# An antibody Fv against a cysteine methyltransferase

A phenylalanine on one of the target's helices marked this site, and the starting antibody's light chain lay against it. The target was a cysteine methyltransferase from Candidatus Jorgensenbacteria, possibly a single domain of it.

Target sequence: MKKKLSFKEKVWTAAKFIPPGKVSTYKEISRIINQPQAFRAVGQALNKNKNLYPPKFSGKILAGEKIPCHRVIRSSGFIGGYVKGQREKIRILKKEGVQIKNCRIDLKRFCFIFGSKNIRRFGKLK

Starting Fv: VH: EVQLVESGGGLVQPGGSLRLSCVASGFTFSDYAMNWVRQAPGKGLEWLSYISESGRYIYYADSVKGRFTISRDNAKNSMYLQMNSLRAEDTAVYYCVRFFAPNLPPPPNPNIDSWGQGTLVTVSS VL: DIVMTQSPLSLPVTPGEPASISCRSSQSLLQFGINLLDWYLQKPGQSPQLLIYLASNRASGVPDRFSGSGSGTDFTLKISRVEAEDVGVYYCMQSLDGYTFGQGTRLEIK

This is the structural model for those sequences.
Amino acid sequence: MKKKLSFKEKVWTAAKFIPPGKVSTYKEISRIINQPQAFRAVGQALNKNKNLYPPKFSGKILAGEKIPCHRVIRSSGFIGGYVKGQREKIRILKKEGVQIKNCRIDLKRFCFIFGSKNIRRFGKLK
Amino acid sequence: EVQLVESGGGLVQPGGSLRLSCVASGFTFSDYAMNWVRQAPGKGLEWLSYISESGRYIYYADSVKGRFTISRDNAKNSMYLQMNSLRAEDTAVYYCVRFFAPNLPPPPNPNIDSWGQGTLVTVSS
Amino acid sequence: DIVMTQSPLSLPVTPGEPASISCRSSQSLLQFGINLLDWYLQKPGQSPQLLIYLASNRASGVPDRFSGSGSGTDFTLKISRVEAEDVGVYYCMQSLDGYTFGQGTRLEIK
């Protein structure tokens, strides 16, 4: 029987799906884990991670211990904070090919969509 | 240039032991999880084991759990597979593999796996 | 355990013609709207190389005649026009729970 994921584990798992060169938002992650009003708690979970993932093995997505918290930004397009500081967040995102102007990212170009056609299915993961 | 070089294969009797080595170059080894995959002669691919960047998380396929031990030494850019209690069905080419992981920062060659050339292990009386 | 089943296991193709390879998973590979299914090619005498990741994304350097499709349990790799260099064994691989390869599909030129 598969163990039920905690809120933090759902947030961390979802964040690991965001590829380099793309970003997501706290709001989008809260939506995909079926907790759409919990976007502030999503931010808290990402800020408290130790760049390690709990030991559930999912193959390719678990290929790294680190959770790409730097790829999660505000729904306004504003970069937001990062545990290693905003300057470091910008540096990593630029290295990954994300264009940033005035601490904002064009979400129409760079937002990763978690299978938007299948959102209704993930909304029932309870 | 990314390279993975396996060594340590050879002929061994059933019940014996071998230790395979994999030396990595051309990328920051400690930033990547590593894997062992084998291929019996004329057969398909079988994943055997995974080890995370720091070595904190280790997983095995059921076929080798309890007999094989994966490890890594990041200071030497090396990964190892200790194989004990070898059986005839363990006869295969063994590959050291860095699987492409689309959620990690890009390596020097993004969107490409790295596989070694393989090392042959033959388990025969 | 997730079982990966490929068909056909042997695929002779005339050069310039299309080819299609099917891969079926015993469980859905869809997680957060993402299919954890990759395709590999092992050319004769070589180590495997990644062709398609996450069902439909071509790996770097892979020609656009290769495409992947499908979702959940049923996936397809297509080659629009087979070339001599495409000869080898094609594997699908799931990465939802560990890694499991399909049995392989041997593509040969007639």

All structures and binding outcomes here were predicted from modeled interfaces, not measured. HC and LC mark the antibody's heavy and light chains, each numbered sequentially. Each candidate was made from, and compared with, the incumbent, the best design so far.

Initially, LC CDR-L1 covered target Phe17, HC CDR-H2 hydrogen-bonded to target Glu65, and HC CDR-H3 reached target Lys16 and Arg71.

## 1. HC F99R

HC Phe99, in CDR-H3, had no steady target contact. Arginine there was predicted to be severely damaging, and the incumbent stayed. No reliable complex emerged. The phenylalanine may have supported the loop from within, a role poorly suited to a charged side chain.

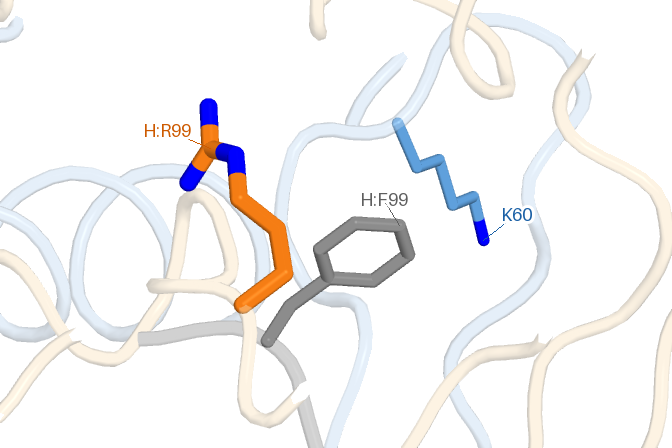
HC F99R near target Lys60, with the old side chain gray, the new one orange and target residues blue. Here and below, any dashes link polar atoms that lie close in one sampled model; the text follows the consensus of the predictions, so the two can differ.

## 2. LC L96I

LC Leu96, in CDR-L3, made no lasting contact with the target. Isoleucine outperformed it in silico, and this candidate became the incumbent. The new residue only grazed target Gly59, but the pose shifted and LC Phe32 gained packing on target Lys10. Branching nearer the backbone may have adjusted the loop's shape.

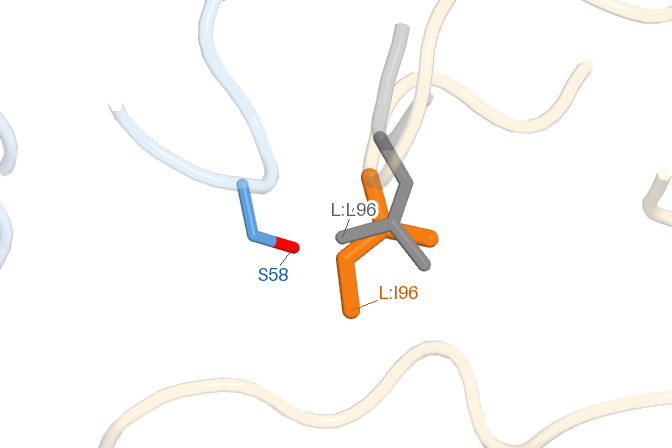
LC L96I with target Ser58.

## 3. HC Y50H

HC Tyr50, in CDR-H2, packed against target Ile61. Histidine was predicted to be harmless but no improvement, so it was dropped. The smaller ring had no steady contact, suggesting that the tyrosine's packing contributed little in this pose.

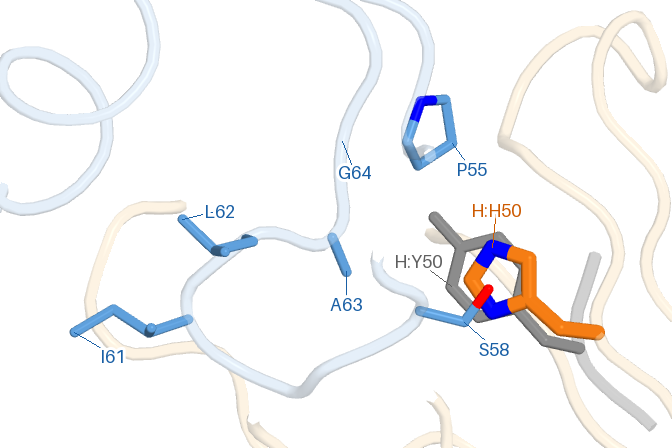
HC Y50H with target Ile61, Leu62 and Ala63.

## 4. HC S52N, S54G, R56S and N103H

In CDR-H2, HC Ser52 and Ser54 hydrogen-bonded to target Glu65, which HC Arg56 brushed. HC Asn103 packed on target Lys16 and bonded through its backbone to target Arg71. The candidate underperformed in silico and was discarded.

In a shifted pose, HC Asn52 bonded to the backbone of target Gly64, while HC Gly54 and Ser56 lacked steady contacts. HC His103 kept the asparagine's partners and added a hydrogen bond to Glu65. The weakened CDR-H2 network may have outweighed that addition, but no single edit could be blamed.

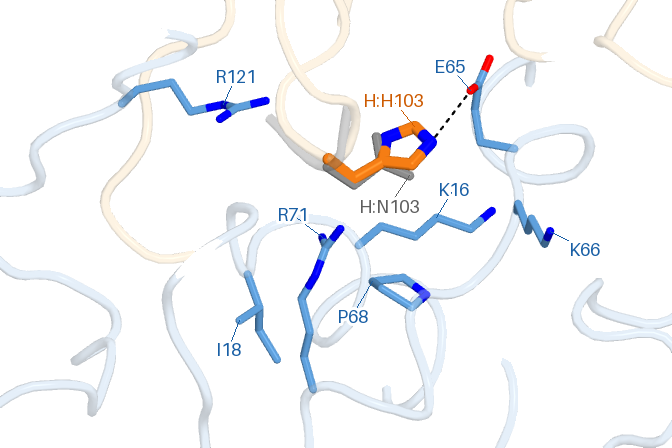
HC N103H with target Lys16, Glu65 and Arg71.

## 5. HC P110L

HC Pro110, in CDR-H3, did not engage the target. Leucine was predicted to be tolerated without benefit and was not kept. It made no steady contact either, and the loop apparently did not need proline's rigidity here.

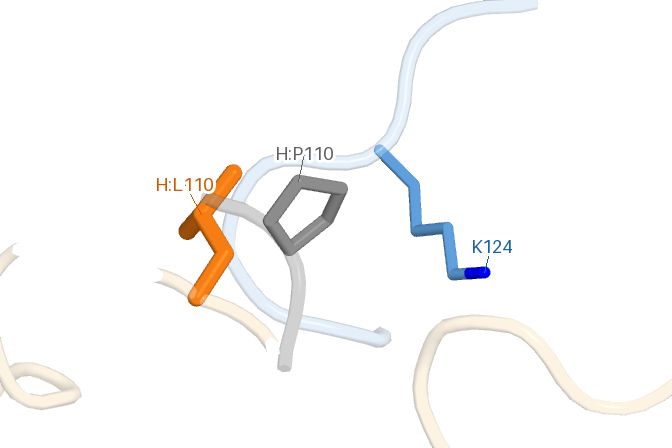
HC P110L with target Lys124.

## 6. HC Y50D

This edit put an acid in place of HC Tyr50, which rested on target Ile61. The predicted effect was neutral, leaving the incumbent in place. Aspartate only skimmed target Ser58 and Ala63. As the pose moved, LC Asp38 formed a salt bridge with target Lys60, perhaps offsetting packing lost elsewhere.

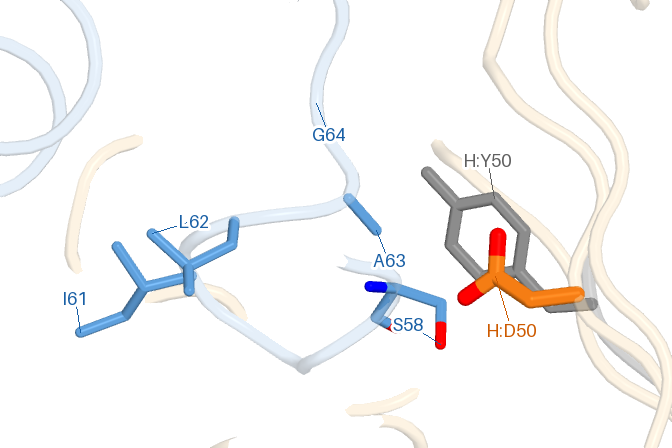
HC Y50D with target Ser58, Ile61 and Ala63.

## 7. HC Y59V

HC Tyr59, in CDR-H2, also packed on target Ile61. Valine was predicted to be very harmful and was rejected. The model found no dependable pose, plausibly because a short, branched side chain could replace neither the ring's reach nor its hydroxyl.

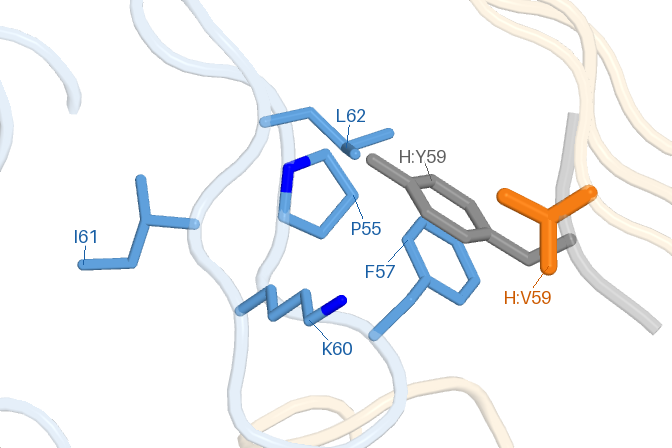
HC Y59V with target Pro55, Lys60 and Ile61.

## 8. LC Y53R

LC Tyr53, a framework residue, lightly touched target Ile119, Arg120 and Phe122. Arginine was predicted to be harmless, with no gain to carry forward. It retained only a glancing contact with Phe122, consistent with a permissive position at the rim.

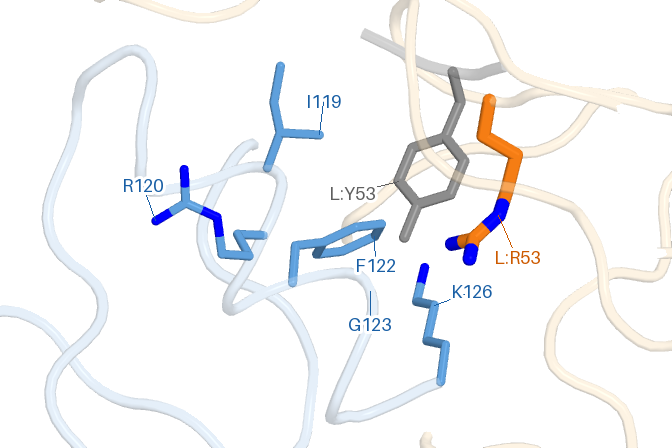
LC Y53R with target Ile119, Arg120 and Phe122.

## 9. HC P106H

HC Pro106, in CDR-H3, grazed target Pro20 and Phe122. Histidine performed about equally in silico, so the proline remained. The new ring brushed target Lys124 and Leu125, apparently trading one marginal contact patch for another.

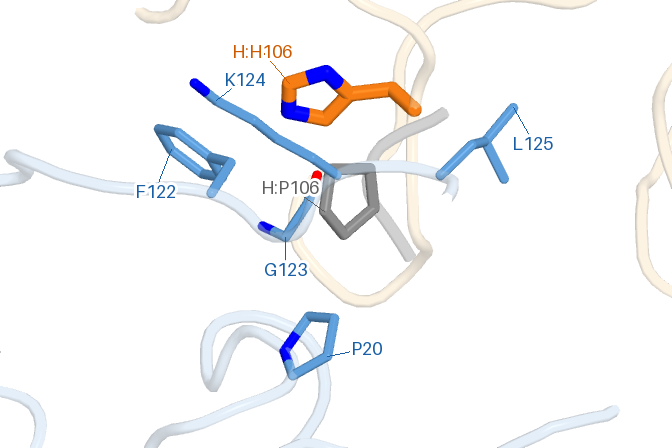
HC P106H with target Pro20, Phe122, Lys124 and Leu125.

## 10. HC S54G with LC G33K, Y53H and L54F

HC Ser54 bonded to target Glu65 through both side chain and backbone. LC Gly33 skimmed target Gly115 and Ser116, LC Tyr53 brushed the region around target Arg120, and LC Leu54 packed on target Ile119. Together the edits were predicted to be tolerated, but they did not displace the incumbent.

HC Gly54 kept the backbone bond. LC His53 packed on Arg120, and LC Phe54 reached target Phe17 as well as Ile119. LC Lys33 packed on target Ile32 but approached the like-charged target Arg31. Gains and costs may have canceled.

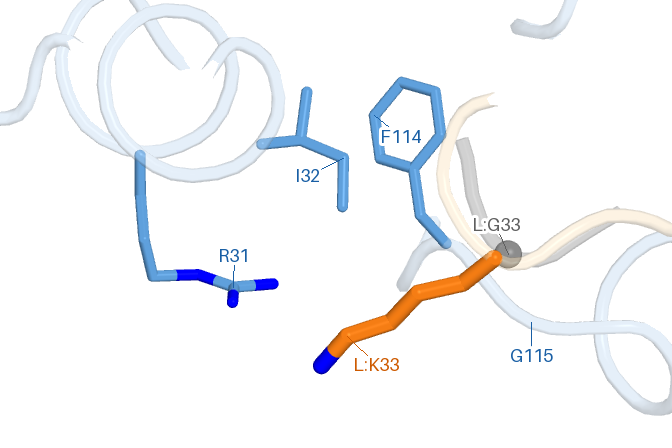
LC G33K with target Arg31, Ile32 and Gly115.

## 11. HC P105S

HC Pro105, in CDR-H3, made slight contact with target Pro20. Serine left predicted binding essentially unchanged and was set aside. It touched Pro20 just as lightly despite a shift in pose, so this proline also seemed dispensable.

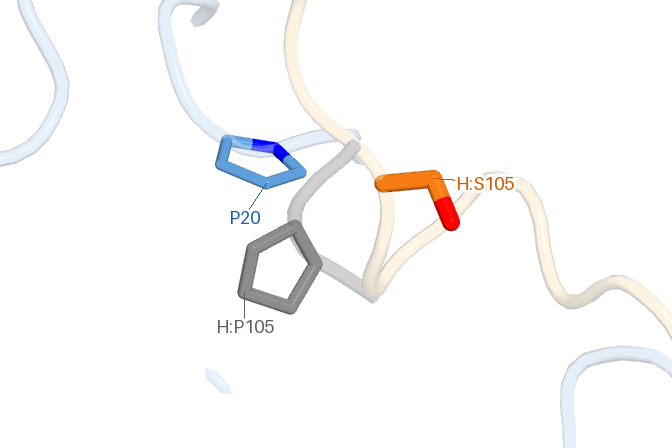
HC P105S with target Pro20.

## 12. LC S95W

LC Ser95, in CDR-L3, had no steady partner on the target. Tryptophan was predicted to be advantageous and entered the incumbent. It packed on target Ile61, which HC Tyr50 and LC Tyr99 released, and HC Tyr50 now bonded to the backbone of target Leu62. The broad indole probably covered hydrophobic surface that serine could not reach.

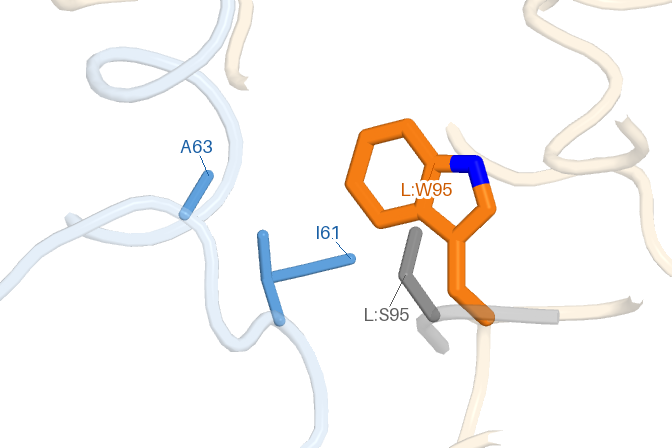
LC S95W with target Ile61 and Ala63.

## 13. HC S54L and L104K with LC L30V and Q31L

HC Ser54 hydrogen-bonded to target Glu65, and HC Leu104 grazed target Pro20. In CDR-L1, LC Leu30 had no steady contact and LC Gln31 brushed target Ile61. The combination was predicted to be helpful, and all its edits were carried forward.

The pose shifted. HC Leu54 packed on target Tyr53, HC Lys104 formed a salt bridge with Glu65, and LC Leu31 packed on target Phe17, while LC Val30 remained out of contact. A charged partner for Glu65 and nonpolar cover for the aromatic rings plausibly outweighed the lost serine hydrogen bonds, though individual shares were unresolved.

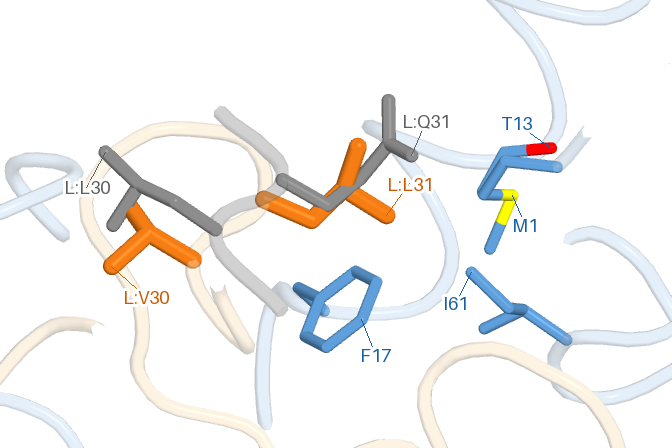
LC Q31L and L30V with target Thr13, Phe17 and Ile61.

## 14. HC L54S and K104L with LC L31Q and I96L

These edits restored starting residues. HC Leu54 had packed on target Tyr53, HC Lys104 had paired with target Glu65, LC Leu31 had covered target Phe17, and LC Ile96 had grazed target Met1 and Ile61. The candidate underperformed by a wide margin in silico, and the incumbent held.

HC Ser52 and Ser54 regained their bonds to Glu65 in a shifted pose, but the other restored residues made only faint contacts. Those hydrogen bonds apparently could not replace the salt bridge and packing. This supported the reverted residues as a group, without singling one out.

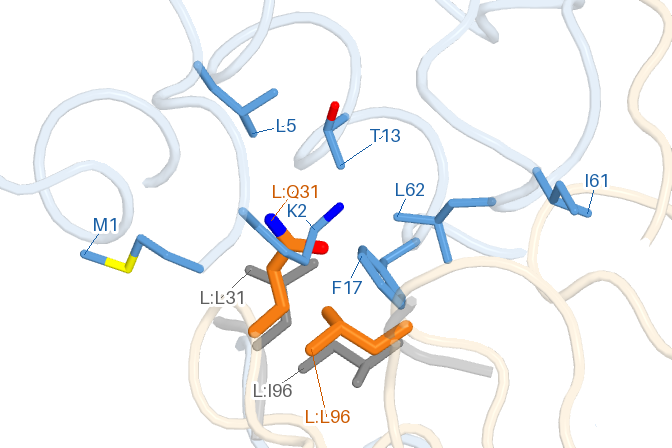
LC L31Q and I96L with target Met1, Thr13, Phe17 and Ile61.

## 15. HC Y50W, E53D, L54M and P102L

HC Tyr50 packed on target Ala63 and bonded to its backbone. HC Glu53 lay against target Tyr53 and Glu65 and bonded to the backbone of target Lys66. HC Leu54 packed on target Tyr53, and HC Pro102 on target Phe17 and Leu62. The set was predicted to be highly damaging and was abandoned.

HC Trp50 moved onto target Tyr53, Phe57 and Gly59. HC Asp53 stayed near the like-charged Glu65, against which HC Met54 packed. HC Leu102 reached target Phe17, Ile61 and Phe122. Added bulk or the loss of proline's constraint may have forced a poorer pose, though the contacts did not identify a cause.

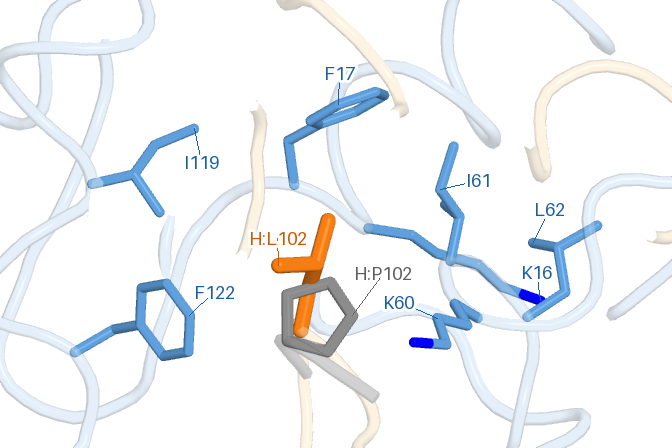
HC P102L with target Phe17, Ile61, Leu62 and Phe122.

## 16. LC F32E

LC Phe32, in CDR-L1, nestled among target Thr13, Ala14, Phe17, Ile32 and Ile33. Glutamate was predicted to be severely harmful and was not adopted. No credible pose remained, probably because the edit removed an aromatic anchor and put a charge against a largely nonpolar patch.

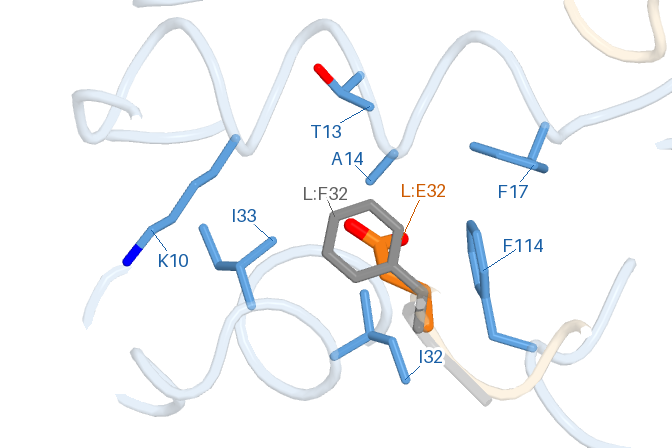
LC F32E, laid onto the earlier pose, with target Thr13, Ala14, Phe17, Ile32 and Ile33.

## 17. HC N103E

HC Asn103 packed on target Lys16 and made backbone hydrogen bonds to it and to target Arg71. Glutamate underperformed in silico, so the asparagine stayed. HC Glu103 kept those contacts and added a salt bridge to Lys16, but CDR-H2 lost packing on target Tyr53, Ala63 and Gly64. As with histidine in candidate 4, a larger residue may have gained a local interaction while unsettling its surroundings.

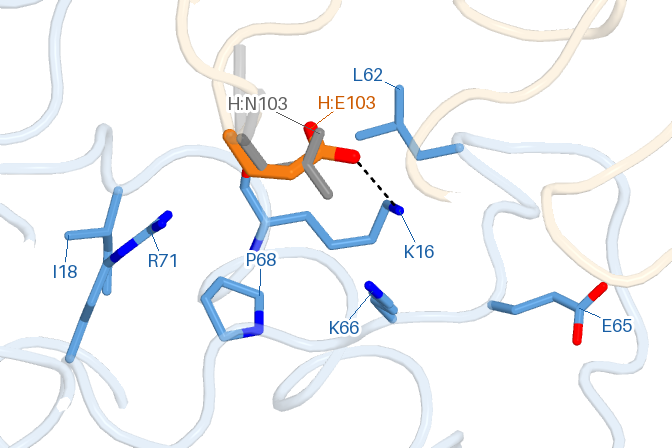
HC N103E with target Lys16, Pro68 and Arg71.

## The best design and what this target wants

Candidate 13 was the overall best, carrying HC S54L and L104K with LC L30V, Q31L, S95W and L96I. It far outperformed the starting Fv in silico, with a confidently predicted interface.

Final Fv: VH: EVQLVESGGGLVQPGGSLRLSCVASGFTFSDYAMNWVRQAPGKGLEWLSYISELGRYIYYADSVKGRFTISRDNAKNSMYLQMNSLRAEDTAVYYCVRFFAPNKPPPPNPNIDSWGQGTLVTVSS VL: DIVMTQSPLSLPVTPGEPASISCRSSQSLVLFGINLLDWYLQKPGQSPQLLIYLASNRASGVPDRFSGSGSGTDFTLKISRVEAEDVGVYYCMQWIDGYTFGQGTRLEIK

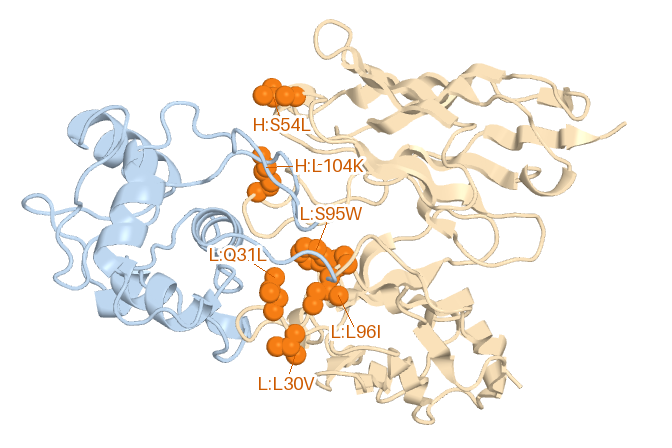
The whole final complex, with the target pale blue, the binder pale orange and side chains that differ from the start as orange spheres.

The predictions favored hydrophobic cover over target Phe17, Ile61 and Leu62. LC Phe32 supplied an aromatic anchor between Phe17 and target Ile32 and Ile33, and LC Trp95 spread a large ring across Phe17, Ile61 and Leu62. LC Leu31, Ile34 and Leu36 and HC Pro102 completed the nonpolar surround. At LC 96, isoleucine was preferred to leucine, probably for indirect reasons.

Along the target loop from Tyr53 to Lys66, the favored design combined packing with hydrogen bonds to the backbone, using HC Tyr50, Tyr57 and Tyr59. HC Leu54 covered target Tyr53, HC Lys104 paired with target Glu65, and LC Asp97 paired with target Lys60. A compact, neutral asparagine suited HC 103.

The predictions argued against a charge at LC 32, arginine at HC 99, valine at HC 59 and glutamate at HC 103, despite its extra salt bridge. The substitutions tried at HC 105, 106 and 110 and LC 53 offered no predicted gain.